# Side-chain changes in a nanobody against a Mortierellaceae NAD(P)-binding protein

Target sequence: MSSTRRVAIVTGSSRGIGRAIALRLAKDGHDIVVNYQSNASKAQEAVNDILALNQPGLRAIAVQGDVGILADGKRIVDETLQAFGRIDTVVFNAGWIVYQAIEDVTEESYEEAFRTNVKAPMFFTKQIIPHLTVGAKLIYLSTSLTGATTVPPNYFLYTATKGAVEQMVRTLSKDLGRRGINVNAVSPGPTDTDGFRFGKTEEQIKLFSQNNPFGRLGQPEDIAGAVSFIASESAGWVNGQVLRVNGGFVV

Starting nanobody: QVQLVESGGGLVQPGGSLRLSCAASGFISLFWAVGWYRQAPGKQRELVARFTREEDLNYADSVKGRFTISGDNAKNTVYLQMNSLKPEDTAVYYCNAMKLARTSSGTDTDYWGQGTQVTVSS

Structure prediction before any mutation:
Amino acid sequence: MSSTRRVAIVTGSSRGIGRAIALRLAKDGHDIVVNYQSNASKAQEAVNDILALNQPGLRAIAVQGDVGILADGKRIVDETLQAFGRIDTVVFNAGWIVYQAIEDVTEESYEEAFRTNVKAPMFFTKQIIPHLTVGAKLIYLSTSLTGATTVPPNYFLYTATKGAVEQMVRTLSKDLGRRGINVNAVSPGPTDTDGFRFGKTEEQIKLFSQNNPFGRLGQPEDIAGAVSFIASESAGWVNGQVLRVNGGFVV
Amino acid sequence: QVQLVESGGGLVQPGGSLRLSCAASGFISLFWAVGWYRQAPGKQRELVARFTREEDLNYADSVKGRFTISGDNAKNTVYLQMNSLKPEDTAVYYCNAMKLARTSSGTDTDYWGQGTQVTVSS
Repeated sequence: MSSTRRVAIVTGSSRGIGRAIALRLAKDGHDIVVNYQSNASKAQEAVNDILALNQPGLRAIAVQGDVGILADGKRIVDETLQAFGRIDTVVFNAGWIVYQAIEDVTEESYEEAFRTNVKAPMFFTKQIIPHLTVGAKLIYLSTSLTGATTVPPNYFLYTATKGAVEQMVRTLSKDLGRRGINVNAVSPGPTDTDGFRFGKTEEQIKLFSQNNPFGRLGQPEDIAGAVSFIASESAGWVNGQVLRVNGGFVV
Repeated sequence: QVQLVESGGGLVQPGGSLRLSCAASGFISLFWAVGWYRQAPGKQRELVARFTREEDLNYADSVKGRFTISGDNAKNTVYLQMNSLKPEDTAVYYCNAMKLARTSSGTDTDYWGQGTQVTVSS
């Protein structure tokens, strides 16, 4: 069934930043594909929240898949096309925040971090490109730490993967620009999610808040607002950029 | 070979608190899920609290508001803070970590600790 609305795929969007992005893009006029790996119930809640916006003709579906597995990526594309007949906006949000300094890195952690954060968006991009048309928007989630003056040692592996993603954006933006496709990254700072909080003490959370010029963590909706702009027609001249969305945590 | 070692169990009066620790021989961030299960005598093992890489934070209804799962990535340790303990919380508590299968024909792998006894009695 072909959709007359723009269609957005948001990877890793059953909760957190991805869910906020999916909800915001729905408010902006997209039909939504919510992607998840294991928690179908949570993904369906996200779909239900989108449908509760009660916009005429608004549709959303949940599609299971690990985009780091090429067969899953292909199936996500196939199910999107079967449901909507088009792909207009893809937000590459699925990722893994890994806390390892160089001395902690193993072949296993390296392979999983790069599979999840680099291979997945690279090959999913390859799988979606044949279906994109003029006006399409590709948006990659990075991290503000790639631009930070001071990076704690245990972010070594994580920032290496996100650095690679930012280099992909540079090349892809020039290549796909000839087809009328925008390619950008959005780089959050500390954002209030269960994933950010897990593995940190309350004192550490307070320090992150105190170190932000606004005295707080960002919220998923703060990131979603920036993605909304970057996905919009108003951002047509924003291409190949890394937009840091962090309240001034990194400048 | 992943090894999980629980500690912090013991005897406590109703209304008391305990903090369980689970030290992992590997990095806790490598797992799809980490969590705590419990098994009372004559009952099946049941989920108490779990955190996943999809950022799902799940608690059994019977412990919501009283128990908190947390971690310390630097120490490769997962914690369960248990407050307002009740006699029905008496059980052996097991640390669990899980890796998802990488293929559709593969099997998810669960790793379990040996368990630590928690007894709540007056």

The target was an NAD(P)-binding protein from Mortierellaceae. The nanobody's CDR2 lay against target loops bearing Arg15, Gln37 to Asn39, Trp96 and Phe198, while CDR1 and CDR3 reached helical residues including Asp104 and Glu108. All structures and binding effects here were computed, not measured.

Numbering is sequential along each chain, without an antibody scheme. Changed residues belong to the binder and their partners to the target. Each mutant was compared with the parent sequence, the best design up to that point.

## Arg53Tyr, Glu54Tyr and Asp56His

In CDR2, Arg53 formed a salt bridge with target Glu112, Glu54 hydrogen-bonded along Gln37 to Asn39, and Asp56 paired with Arg15. Against the parent sequence, this mutant likely lost heavily on binding. The tyrosines rested on Trp96 and Gln37, and His56 on Arg15, but the pose shifted. Losing the salt bridges and much of the hydrogen bonding together probably outweighed the aromatic packing.

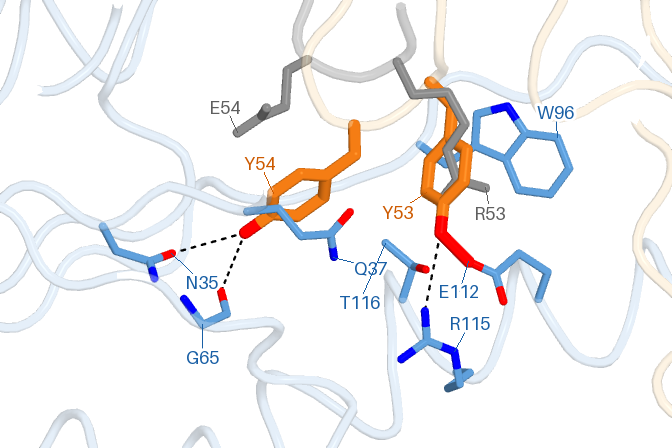
Glu54Tyr and Arg53Tyr are shown with Gln37, Trp96 and Glu112, with old side chains gray, new ones orange and target residues blue. Only one of the repeated predictions is pictured each time, with dashes for its possible hydrogen bonds; the text follows the consensus of the predictions, so the two can differ.

## Leu30Phe

Leu30, in CDR1, lay against target Trp96 and Ser109. The prediction was that Leu30Phe left binding about unchanged. The ring kept both partners and added Glu108, so the extra bulk seemed tolerated without benefit. The change was not kept.

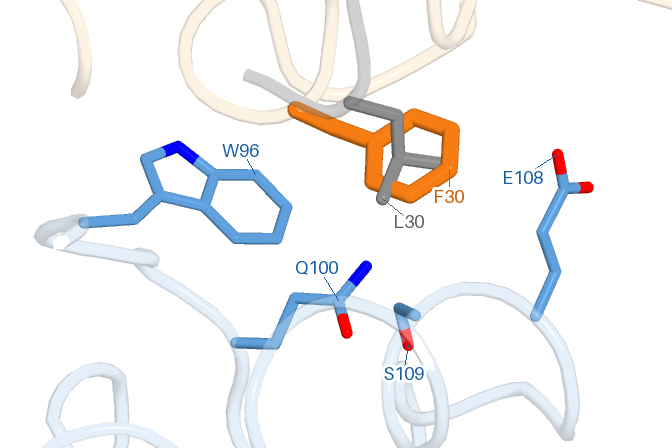
Leu30Phe is shown with target Trp96, Glu108 and Ser109.

## Phe51Leu, Arg53Ser and Leu57Ile

Within CDR2, Phe51 covered target Asp194, Gly195 and Phe198, Arg53 engaged Trp96 and Glu112, and Leu57 grazed Asp194. With these changes, predicted binding weakened sharply. No reliable pose emerged, leaving the cause uncertain, though shrinking two large interface residues may have removed too much support.

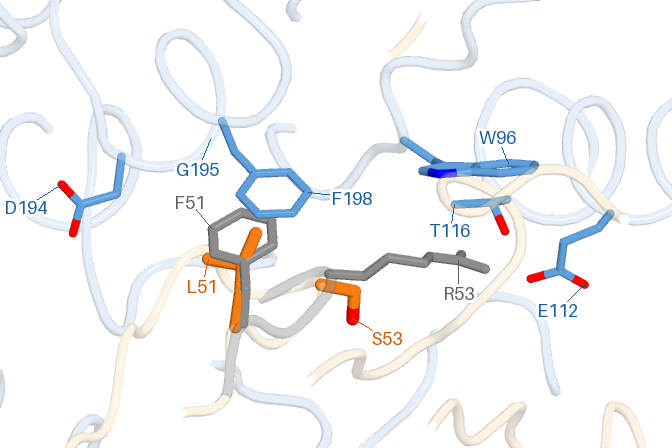
Arg53Ser and Phe51Leu are shown with target Trp96, Glu112 and Phe198.

## Arg53His

Arg53 touched target Trp96, Glu112 and Thr116, but also lay near the positively charged Arg115. With Arg53His, the computed affinity rose. Histidine gave up the salt bridge, stayed against Trp96 and hydrogen-bonded to it. A compact, mostly neutral ring may have suited the tryptophan while easing repulsion from Arg115. This mutant became the parent sequence.

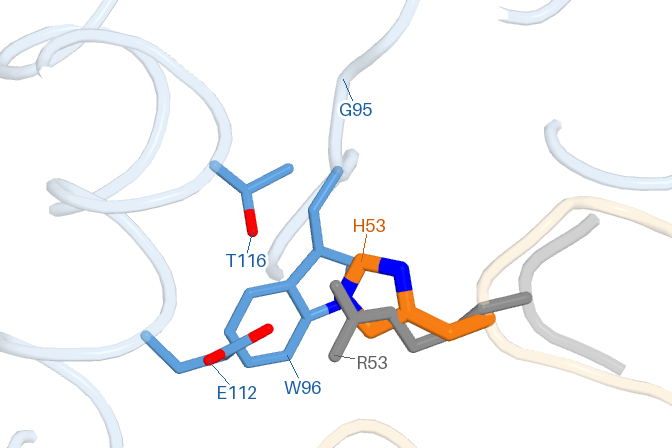
Arg53His is shown with target Trp96, Glu112 and Thr116.

## Phe51Tyr, Leu57Val and Arg102Leu

Phe51 rested on target Gly195 and Phe198, Leu57 on Asp194, and CDR3's Arg102 on Ile69 and Arg115. Changed this way, the binder was expected to bind far less strongly. It could not be placed with confidence, so no contacts explained the loss.

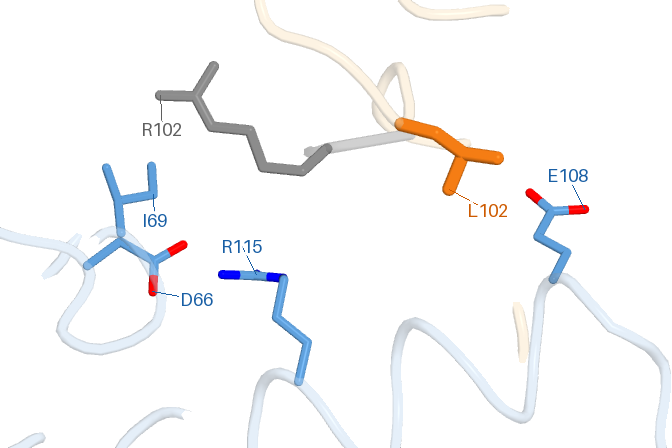
Arg102Leu is shown with target Asp66, Ile69 and Arg115.

## Thr52Ser, Asp56Trp and Asn58Asp

In CDR2, Thr52 had no stable partner, Asp56 touched target Arg15, Asn39 and Lys42, and Asn58 hydrogen-bonded to Asn39. Against the parent sequence, this mutant likely won on binding. Trp56 spread across Arg15, Gly16 and Thr193 to Gly195, while Ser52 stayed free and Asp58 only brushed Asn39. Glycines leave backbone exposed for a broad ring to cover, a plausible explanation, although no change was tested alone. All three were carried forward.

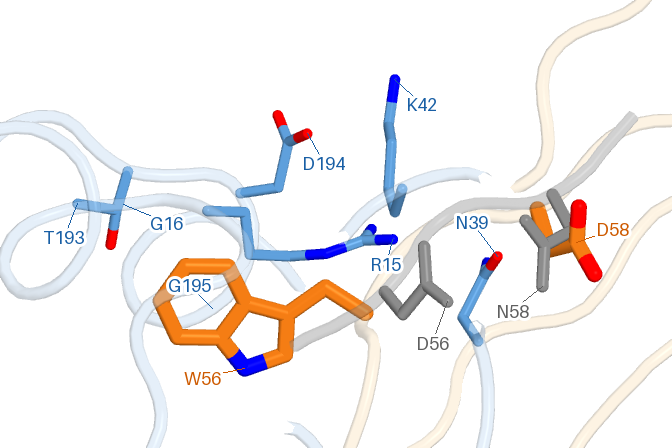
Asp56Trp and Asn58Asp are shown with target Arg15, Gly16, Asn39 and Gly195.

## Glu54Asn

Glu54 lay against target Gln37 and hydrogen-bonded to Ser38. The model suggested that Glu54Asn left binding essentially unchanged. Asparagine bonded to Gln37 instead, and through its backbone to Arg15, so a neutral polar group apparently sufficed. The parent sequence stayed.

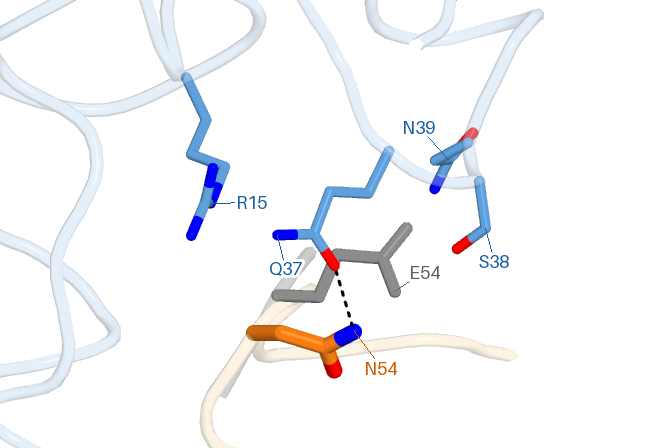
Glu54Asn is shown with target Arg15, Gln37 and Ser38.

## His53Met, Glu54Leu and Leu57Glu

His53 touched target Trp96, Glu54 bonded to Ser38, and Leu57 met Arg15 and Asp194. With these changes, modelled binding weakened greatly. No dependable pose was found. Leucine's inability to form side-chain hydrogen bonds, or a new negative charge near Asp194, might have contributed.

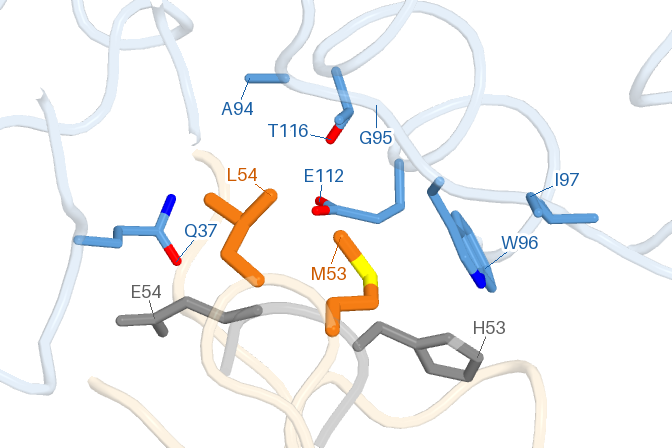
Glu54Leu and His53Met are shown with target Gln37 and Trp96.

## His53Arg, Glu54Gln and Leu100Gly

His53 and Glu54 contacted target Trp96 and the Gln37 loop respectively, while CDR3's Leu100 sat against Trp96, Glu108 and Glu112. With these changes, predicted affinity stayed roughly where it was. Arg53 regained the Glu112 salt bridge, Gln54 remained on Gln37, and Gly100 lost steady contact. Gains and losses may have cancelled, and none of the changes was kept.

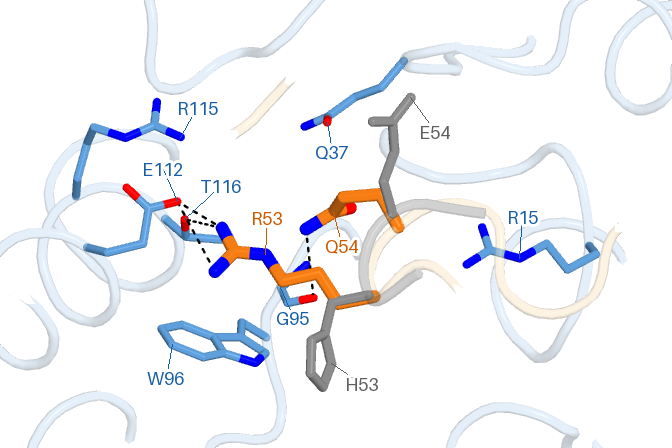
Glu54Gln and His53Arg are shown with target Gln37, Trp96, Glu112 and Arg115.

## Arg102Leu

Arg102 formed a salt bridge with target Asp66, despite lying near Arg115. Carrying Arg102Leu alone, the binder was predicted to bind less strongly. Leucine settled against Glu107 and Glu108, and binder Leu100 lost touch with Glu108. Nonpolar contact with acidic residues was probably a poor substitute for the charge pair.

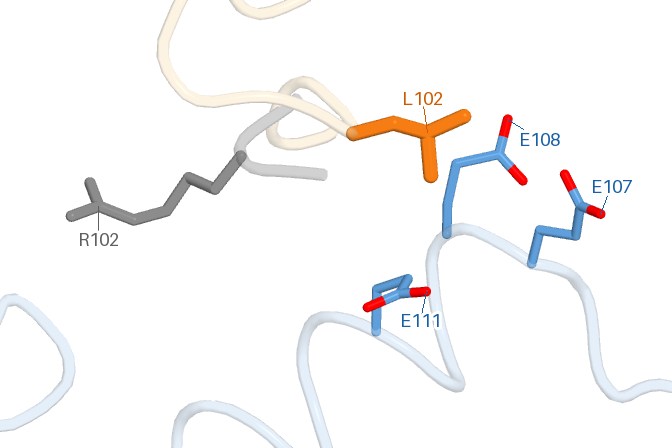
Arg102Leu is shown with target Glu107 and Glu108, the old binder overlaid on the new pose.

## Arg102Asp

This change reversed the charge of Arg102, the partner of target Asp66. Against the parent sequence, it likely lost on binding by a wide margin. Aspartate found no lasting contact, and binder Leu100 again left Glu108. A negative charge among the target's acids could explain why it fared worse than leucine.

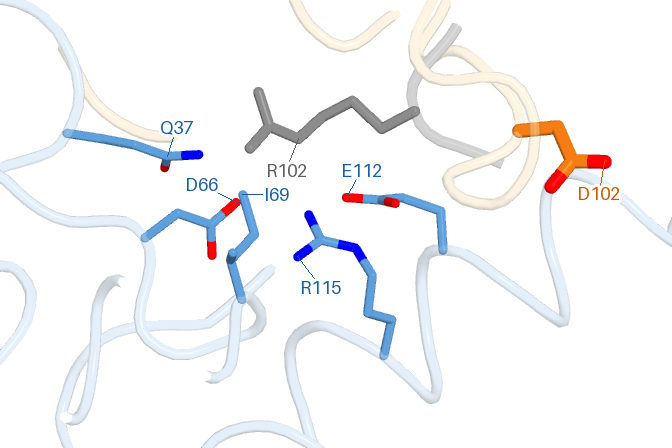
Arg102Asp is shown with target Asp66, Glu112 and Arg115.

## Thr103Ala

Thr103, in CDR3, only skimmed target Glu112. Thr103Ala was predicted to leave binding much the same. Alanine made no stable contact, suggesting that the threonine had contributed little. The parent sequence was retained.

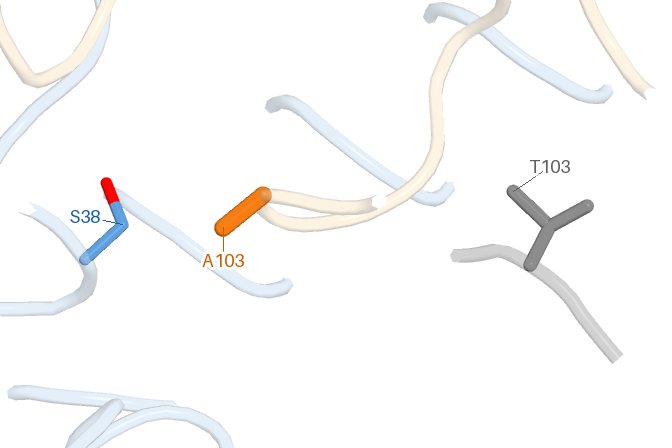
Thr103Ala is shown with target Ser38, the old binder overlaid on the new pose.

## Glu54Asp, Glu55Tyr and Ala101Thr

Glu54 bonded to target Ser38, and neighboring Glu55 to Ser14, Arg15 and the backbone of Gln37 to Asn39. CDR3's Ala101 had no regular partner. With these changes, computed binding weakened substantially. Asp54 still reached Ser38 and Thr101 grazed Glu108, but Tyr55 turned toward Ile97 and Gly195. Binder Trp56 also lost Gly16, Thr193 and Gly195, suggesting a wider disturbance of CDR2.

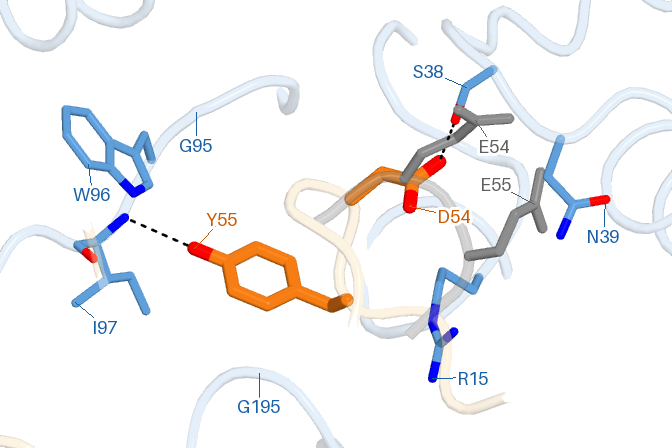
Glu55Tyr and Glu54Asp are shown with target Ser38, Ile97 and Gly195, the old binder overlaid on the new pose.

## Leu30Glu, His53Met and Glu55Gln

Leu30 touched target Gln100, His53 touched Trp96, and Glu55 bonded to Ser14 and the Gln37 to Asn39 backbone. With these changes, modelled affinity fell steeply. Glu30 hydrogen-bonded to Gln100 and Met53 stayed on Trp96, but Gln55 lacked those glutamate bonds, and binder Leu100 left Glu108 and Glu112. Even an amide may have been inadequate at 55, though the other changes clouded that inference.

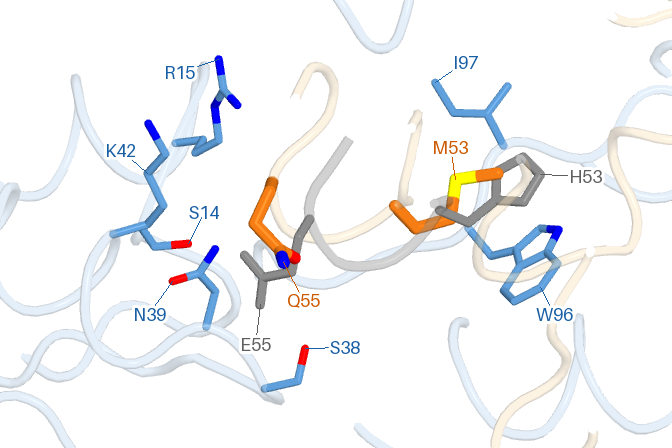
Glu55Gln and His53Met are shown with target Ser14, Ser38, Asn39 and Trp96.

## Glu55Phe

Here Glu55, with its hydrogen bonds to target Ser14, Arg15 and Gln37 to Asn39, was changed alone. The mutant was expected to bind much less strongly. Phenylalanine lay against Asn39 and Lys42 with none of those bonds. A carboxylate can accept hydrogen bonds from several backbone NH groups at once, which ring packing apparently could not replace.

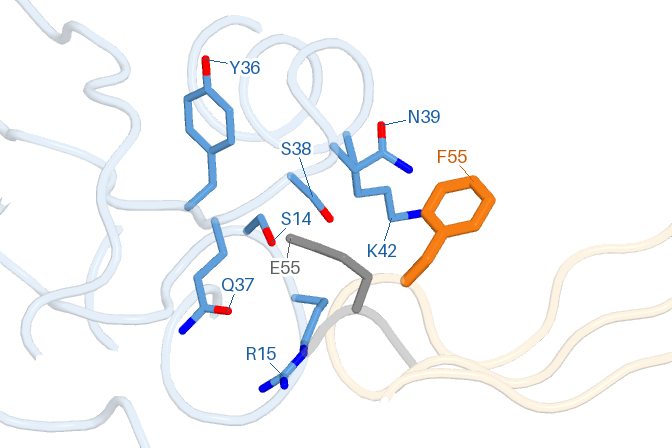
Glu55Phe is shown with target Ser14, Gln37 to Asn39, and Lys42.

## Val34Ser, Glu55His and Arg102Trp

CDR1's Val34 rested on target Phe198, Glu55 bonded to Ser14 and the Gln37 loop, and Arg102 paired with Asp66. Against the parent sequence, this mutant likely lost badly on binding. Ser34 scarcely reached Phe198, His55 kept only the Arg15 backbone bond and contact with Asn39, and Trp102 moved onto Glu111, Glu112 and Arg115. Each change gave up an interaction, so all may have contributed.

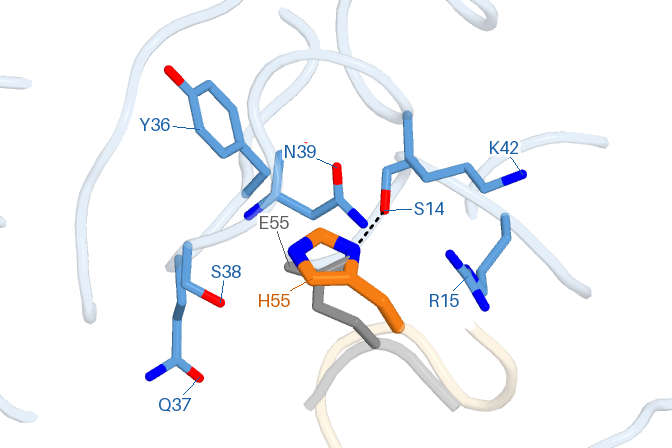
Glu55His is shown with target Ser14, Arg15 and Gln37 to Asn39.

## The final design

The best design carried Thr52Ser, Arg53His, Asp56Trp and Asn58Asp. It was predicted to bind better than the starting nanobody, with moderate confidence in its interface.

Final sequence: QVQLVESGGGLVQPGGSLRLSCAASGFISLFWAVGWYRQAPGKQRELVARFSHEEWLDYADSVKGRFTISGDNAKNTVYLQMNSLKPEDTAVYYCNAMKLARTSSGTDTDYWGQGTQVTVSS

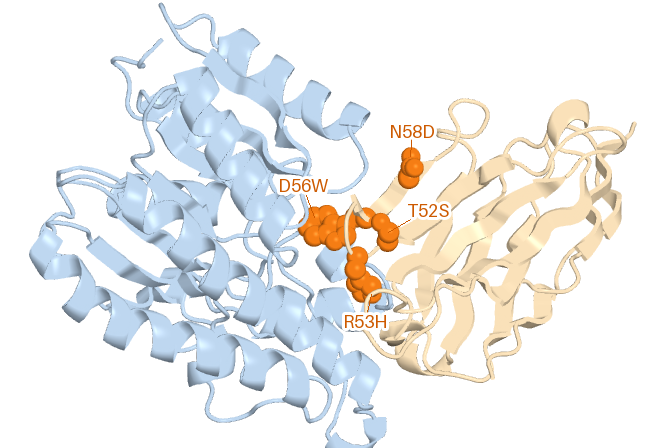
The final complex is shown with the target pale blue, the binder pale orange and the changed side chains as orange spheres.

## What this target wants from a binder

The predictions favored glutamate at binder position 55, bonded to target Ser14 and the Gln37 to Asn39 backbone, and arginine at 102, paired with Asp66. They also favored histidine at 53 against Trp96 and, with less certain individual credit, tryptophan at 56 over Arg15, Gly16 and Thr193 to Gly195.

Position 54 accepted a neutral amide, while 30 tolerated phenylalanine and 103 alanine. Val34 and Phe51 supplied hydrophobic contact with target Phe198, although neither was tested alone.

The predictions argued against replacing Glu55, particularly with an aromatic ring, and against leucine or, still more, a negative charge at 102.